Biochemist: The site on this Sulfitobacter phosphorelay protein mixes greasy side chains with acidic ones and exposed backbone. How does a minibinder cover the grease while satisfying the polar groups?

The target: MTQLNAKELPDLAKVRGDFFGTLRTSSEQIARHALLAWDGDNVEGINVNLKAAQDTLHRIVGAANRVGLHQLGHTARQCEQAIIGHLSGPDIDLAICPGELIVELDMFVQASNDILQHDA

The starting binder, 84 residues long: SSKKSFTPEDRKGALIKGRFAEYIKSQSDPSKVSLAIILLNKHRAAFGRGEVSLDEFLENLARELEENGLDDFKEKLEEIIEEA

Modelled complex:
């Protein structure tokens, strides 16, 4: 017979702490991919790095919402959607590094770092 | 590779480049468009890597546009720079 345990209460401090560890790693990855896209001189490399940033942002959206950081999750989704729009666009758009999108990614990284500095 | 963040010059360069890219996309000659994109990507990347300053990026791009018979593109780039 399985012993009945009282339902373990969520350790909200641990859950948020785990999220902040994830956010720190993910914001570093997004910053790296944004810089590699901005530094890149070939179309394929630019868009591979944007796709990698998109995948990282997607994970942040879900995780941020689960810990109640809905504004951060919303901002991550806006960046994710902007990358999706670029990558699903016409070939001429794909051939050009989207500078405004790179700036948006940098702004997201700065916002993430502000959260990590004040709330972690 | 080293970790960087965007500088005010990087932001200015990204905005100028973005406006110029919109002009390129509006042009109808596909061979001119393709060449302008190649030149833009080359010089933007050198700036992003820190190999040239913002002014050098824009001057080198303008020069190469003119050298390749893209005088209208060069003129538009200079207009965008002046407005920035």
């Amino acid at each position: 017979m399985t012993q009945l345990n009282a339902k373990e209460l969520p350790d909200l401090a641990k859950v948020r702490g785990d999220f902040f560890g994830t956010l720190r790693t993910s914001s570093e990855q997004i910053a790296r991919h944004a810089l590699l896209a901005w530094d890149g001189d070939n179309v394929e490399g630019i868009n591979v790095n944007l796709k990698a940033a998109q995948d990282t942002l997607h994970r942040i959206v879900g995780a941020a919402n689960r810990v109640g950081l809905h504004q951060l999750g919303h901002t991550a989704r806006q960046c994710e959607q902007a990358i999706i729009g670029h990558l699903s666009g016409p070939d001429i758009d794909l051939a050009i590094c989207p500078g405004e999108l790179i700036v948006e990614l940098d702004m997201f990284v700065q916002a993430s770092n502000d959260i990590l500095q004040h709330d972690a | 590779s080293s970790k960087k963040s965007f500088t005010p010059e990087d932001r200015k360069g990204a905005l100028i480049k973005g406006r110029f890219a919109e002009y390129i996309k509006s042009q109808s000659d596909p061979s001119k468009v393709s060449l302008a994109i190649i030149l833009l990507n080359k010089h933007r990347a050198a700036f992003g890597r820190g190999e040239v300053s913002l002014d050098e990026f824009l001057e080198n791009l303008a020069r190469e546009l003119e050298e390749n018979g893209l005088d209208d593109f060069k003129e538009k780039l200079e207009e965008i720079i002046e407005e920035a």

Structural biologist: It sets two helices and a loop against the target's W38, I96 and their neighbors. All structures and effects on binding here are model predictions, so experiments could disagree.

Biochemist: Take the binder's K to G at position 25 with R to V at position 44, in the first and second helix respectively.

Structural biologist: That mutant ranks far lower. K25 lies against the target's I92 and I96 and forms a salt bridge with D93, while R44 hydrogen-bonds to the target backbone at W38 and G40. Neither new side chain can make such bonds, and no reliable pose emerges. I can't apportion the blame.

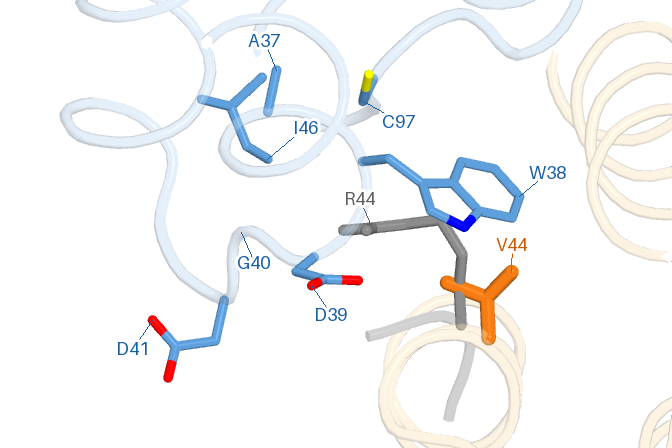
R to V at position 44 near the target's W38, G40 and C97, with the old side chain gray, the new one orange and target residues blue. Throughout, dashed lines are the polar contacts of just the one model drawn; the discussion ignores those that don't recur across predictions.

Biochemist: What about R to N at position 11 with R to H at position 49?

Structural biologist: Computed binding goes down sharply. Originally, R11 pairs with the target's D106 and R49 with its D41. The mutant's placement is uncertain, but losing positive charge opposite these acids is a plausible cause.

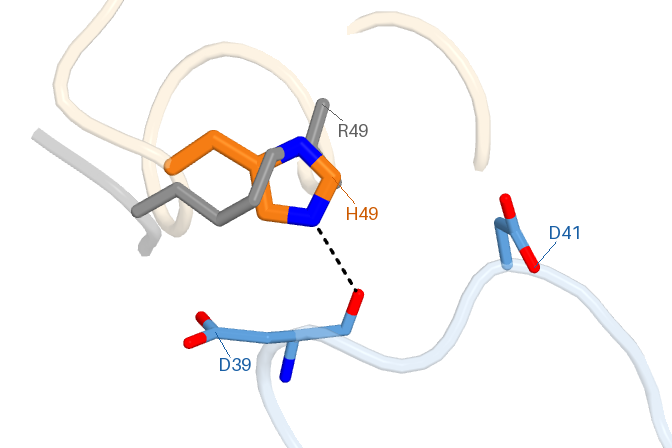
R to H at position 49, with the target's D39 and D41.

Biochemist: And V to A at position 33, in the second helix?

Structural biologist: It is predicted to be harmful. V33 only grazes the target's I92, and the alanine mutant has no dependable pose, so the contacts don't explain this.

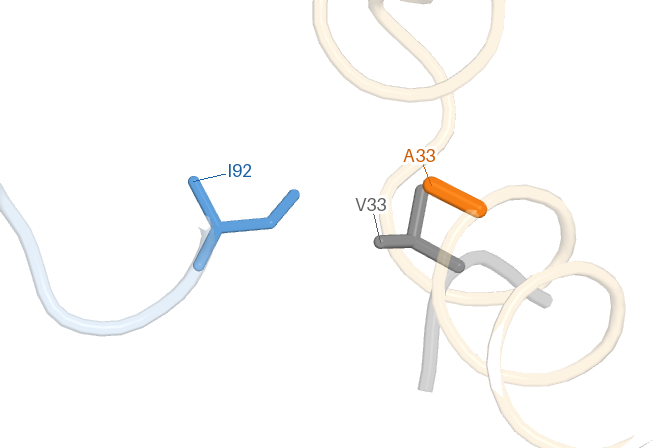
V to A at position 33, beside the target's I92.

Biochemist: R to L at position 44, on its own?

Structural biologist: Inferior by the score, again without a trustworthy pose. Leucine could mimic the nonpolar stem that R44 rests on the target's W38 and C97, but it lacks the guanidinium tip, so the backbone hydrogen bonds probably matter.

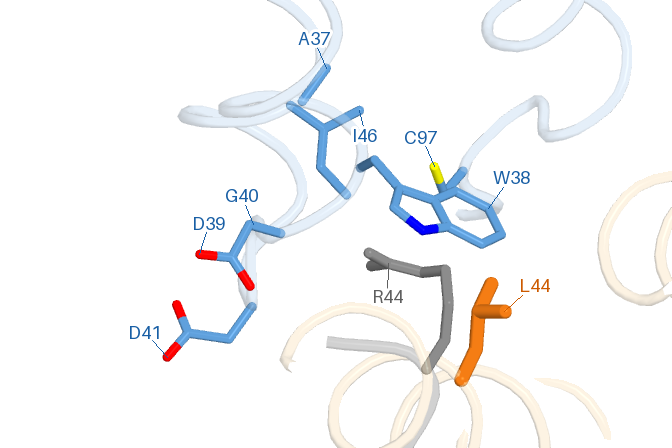
R to L at position 44, near the target's W38, G40 and C97.

Biochemist: How does K to H at position 17, in the first helix, fare?

Structural biologist: It ranks far higher and becomes the incumbent. Lysine leans on the target's W38 and hydrogen-bonds to the backbone of C97. Histidine gives up that bond but nestles against both residues. A compact, mostly uncharged side chain may fit here better than a long, flexible cation.

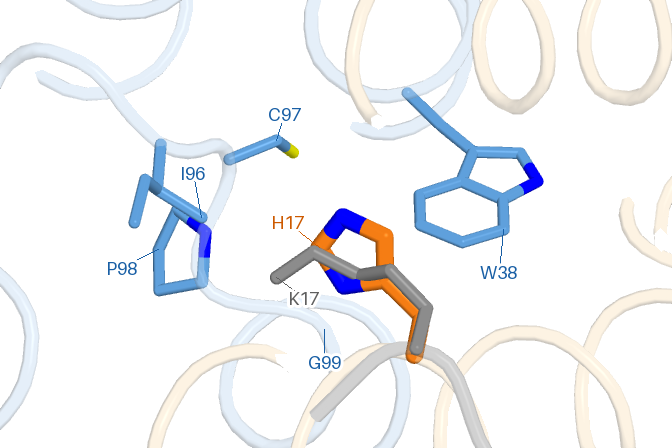
K to H at position 17, with the target's W38 and C97.

Biochemist: With H17 in place, what does A to R at position 45 do?

Structural biologist: Computed binding is essentially unchanged, so the incumbent stays. Alanine touches the target's D41, and arginine adds contact with G40 and a hydrogen bond to D41's backbone. Elsewhere, the binder's R11 gains a bond to Q110, but its D10 and R49 lose theirs to W38 and D39. The gains and losses may cancel.

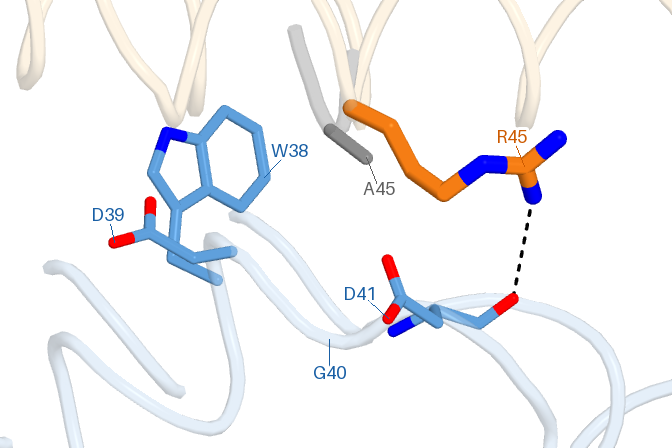
A to R at position 45, by the target's G40 and D41.

Biochemist: R to Y at position 11, in the first helix?

Structural biologist: This is predicted to be helpful, and it is carried forward. Tyrosine keeps arginine's contact with the target's V103 and replaces the salt bridge to D106 with packing and a hydrogen bond. A ring with a hydroxyl seems to suit this half-greasy, half-acidic patch. The gain comes even though the binder's R49 loses its salt bridge to D41.

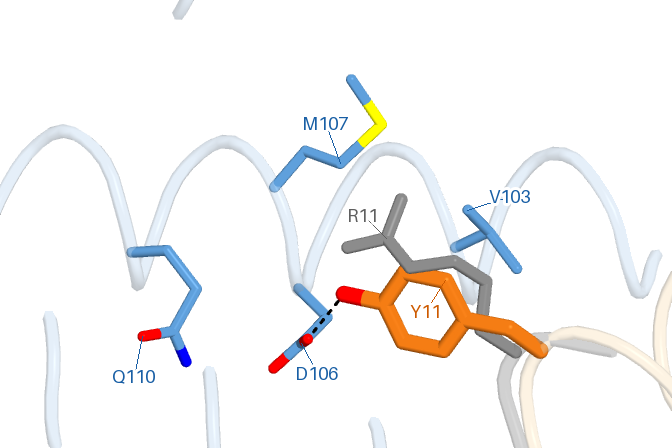
R to Y at position 11, with the target's V103 and D106.

Biochemist: Now K to E at position 3, in the opening loop, with A to R at position 14, in the first helix.

Structural biologist: The pair is far inferior by the score. K3 merely brushes the target's L35, and glutamate finds no lasting partner. A14 fits against the target's W38 and G99, whereas arginine leaves G99 and reaches I102 and V103. The binder's F6 and D10 lose hold of W38, and its Y11 stops packing on D106. I suspect crowding at 14, though neither substitution is isolated.

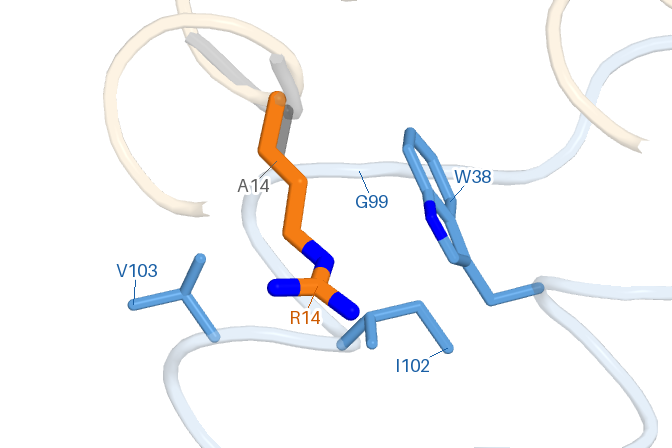
A to R at position 14, among the target's W38, G99, I102 and V103.

Biochemist: S to E at position 5, in that same loop?

Structural biologist: It is predicted to be harmless, but no improvement, so serine stays. Both side chains only skim the target's L35, which probably leaves the added charge little to act on.

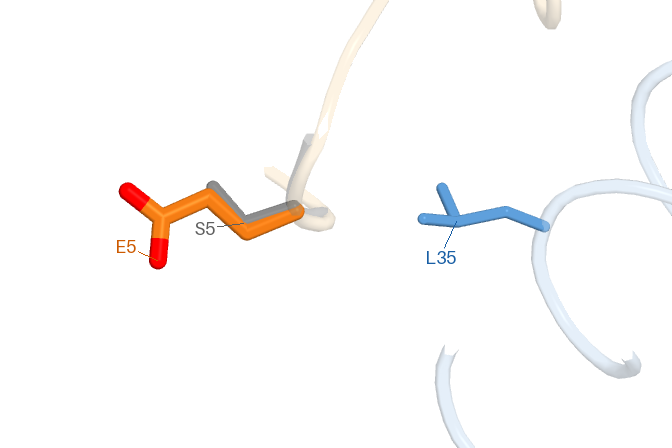
S to E at position 5, near the target's L35.

Biochemist: What of H to N at position 17 together with G to D at position 18?

Structural biologist: Computed binding goes up, and both substitutions enter the incumbent. Asparagine keeps histidine's contact with the target's W38 and restores the hydrogen bond to C97's backbone. Where glycine has no steady contact, aspartate sits on the target's G99 and hydrogen-bonds to the backbone of G99 and E100. Backbone NH groups near a helix's start welcome a carboxylate, which may outweigh repulsion from E100. The credit belongs to the pair.

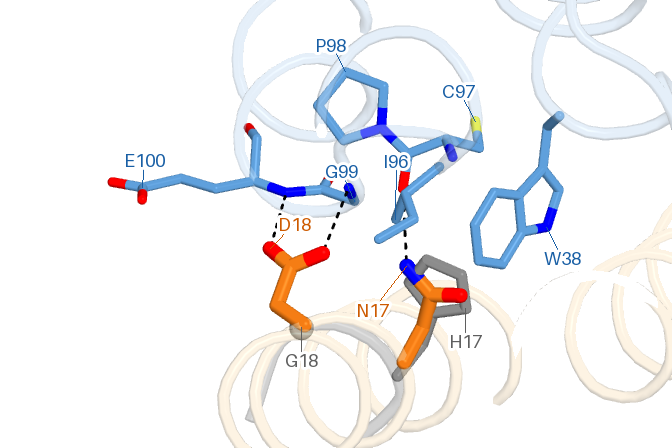
H to N at position 17 and G to D at position 18, with the target's W38, C97, G99 and E100.

Biochemist: K to A at position 3?

Structural biologist: It ranks about level and isn't kept. In the incumbent, K3 rests on the target's L35. Alanine loses that contact, which appears dispensable.

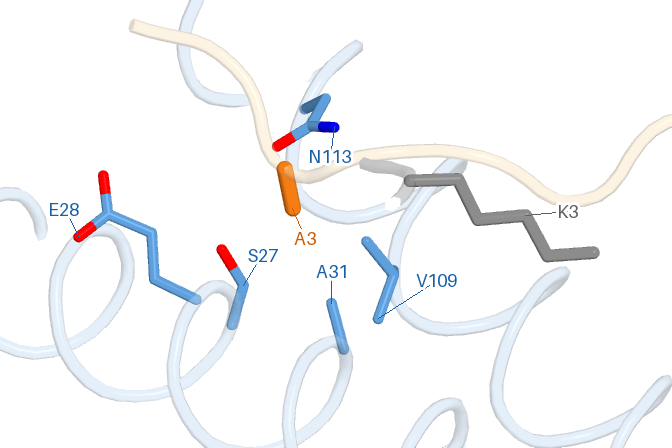
K to A at position 3, with the old binder laid onto the new pose and the target's S27, E28, A31, V109 and N113 drawn.

Biochemist: A to S at position 21, in the first helix?

Structural biologist: Computed binding holds steady, and alanine remains. Both small side chains lie against the target's I96, and the hydroxyl finds no new partner on the target.

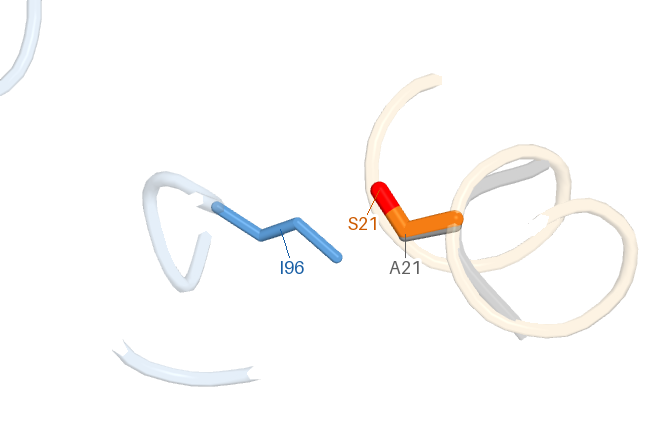
A to S at position 21, against the target's I96.

Biochemist: Suppose we combine A to V at position 21 with R to V at position 44.

Structural biologist: The mutant ranks lower. V21 still meets the target's I96, but V44 retains only the contact with W38, giving up C97 and the backbone hydrogen bonds. The binder's N17 also slips off W38, and its K25 off I96. Given the leucine result, I suspect position 44, although extra bulk at 21 may contribute.

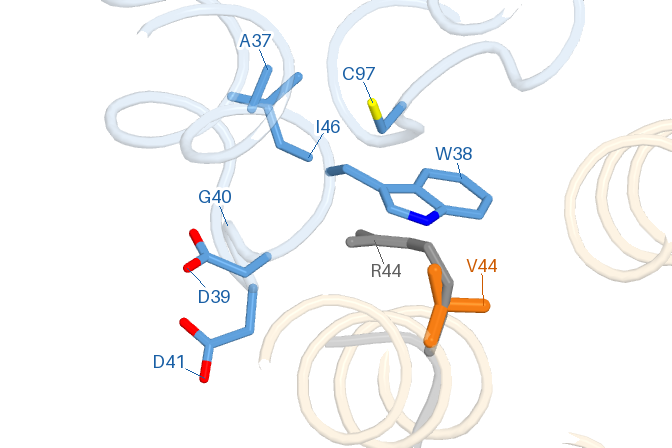
R to V at position 44, with the target's W38, G40 and C97.

Biochemist: F to M at position 6, in the opening loop?

Structural biologist: Neither superior nor inferior by the score, so phenylalanine stays. Its ring spans the target's A34, L35, W38, I102 and D106. Methionine leaves A34, L35 and W38 but picks up V103, and its backbone hydrogen-bonds to D106. This broad patch apparently accepts different hydrophobic shapes.

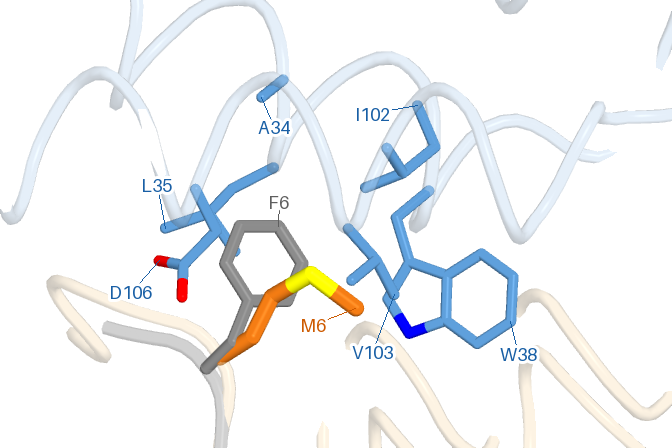
F to M at position 6, amid the target's L35, W38, I102, V103 and D106.

Biochemist: And R to H at position 44?

Structural biologist: That substitution is predicted to be harmful. Histidine preserves the packing on the target's W38 and C97, but not the bonds to the backbone of W38 and G40. Other contacts shift too, with the binder's D10 losing its hydrogen bond to W38. As with leucine and valine, the likely shortfall is arginine's combination of reach and hydrogen-bond donors.

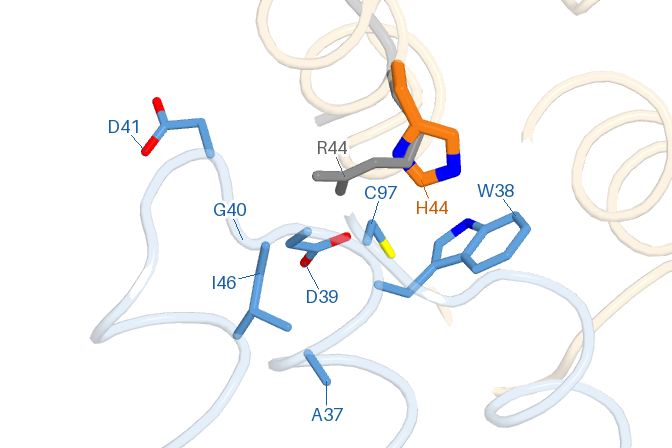
R to H at position 44, near the target's W38, G40 and C97.

Biochemist: K to E at position 25?

Structural biologist: The ranking hardly moves, and lysine is retained. Glutamate still lies across the target's I92 and I96, although it turns the salt bridge with D93 into a meeting of like charges. That suggests the packing matters more here than the charge.

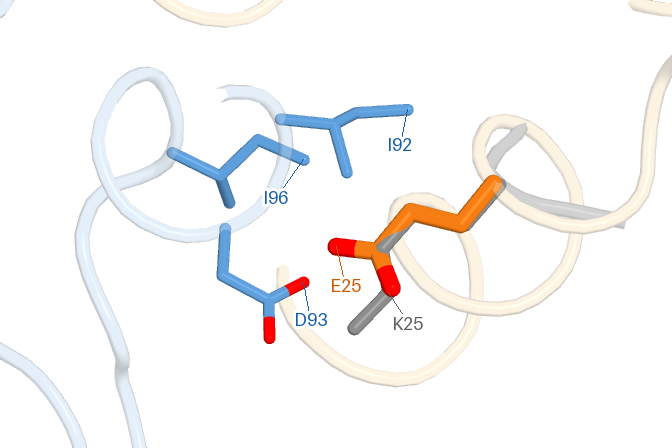
K to E at position 25, with the target's I92, D93 and I96.

Biochemist: Which design comes out best overall?

Structural biologist: The one carrying Y11, N17 and D18. It ranks far higher than the start, and its interface is predicted with confidence.

Its sequence: SSKKSFTPEDYKGALINDRFAEYIKSQSDPSKVSLAIILLNKHRAAFGRGEVSLDEFLENLARELEENGLDDFKEKLEEIIEEA

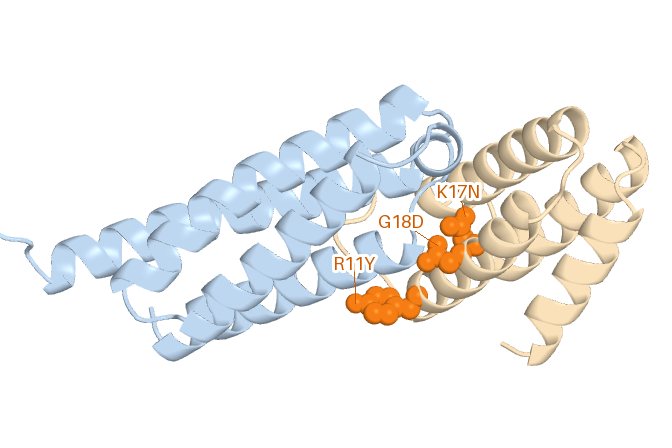
The whole final complex, with the target pale blue, the binder pale orange and side chains that differ from the start as orange spheres.

Biochemist: So what does this target want from a binder?

Structural biologist: The predictions favor surrounding the target's W38 with the binder's F6, D10, A14, N17, R44 and F47, and covering its I96 with A21, K25 and I37. They prefer arginine at 44 to reach the target backbone, tyrosine at 11 against V103 and D106, and compact polar side chains at 17 and 18, best of all asparagine with aspartate. Position 6 takes phenylalanine or methionine, 21 alanine or serine, and 25 a long side chain of either charge, while 3, 5 and 45 show some latitude.

They argue against replacing R44 with shorter side chains, trimming V33 and, less certainly, putting bulk at 14. Although the site is acidic, they reward close packing and hydrogen bonds to its backbone more consistently than positive charge.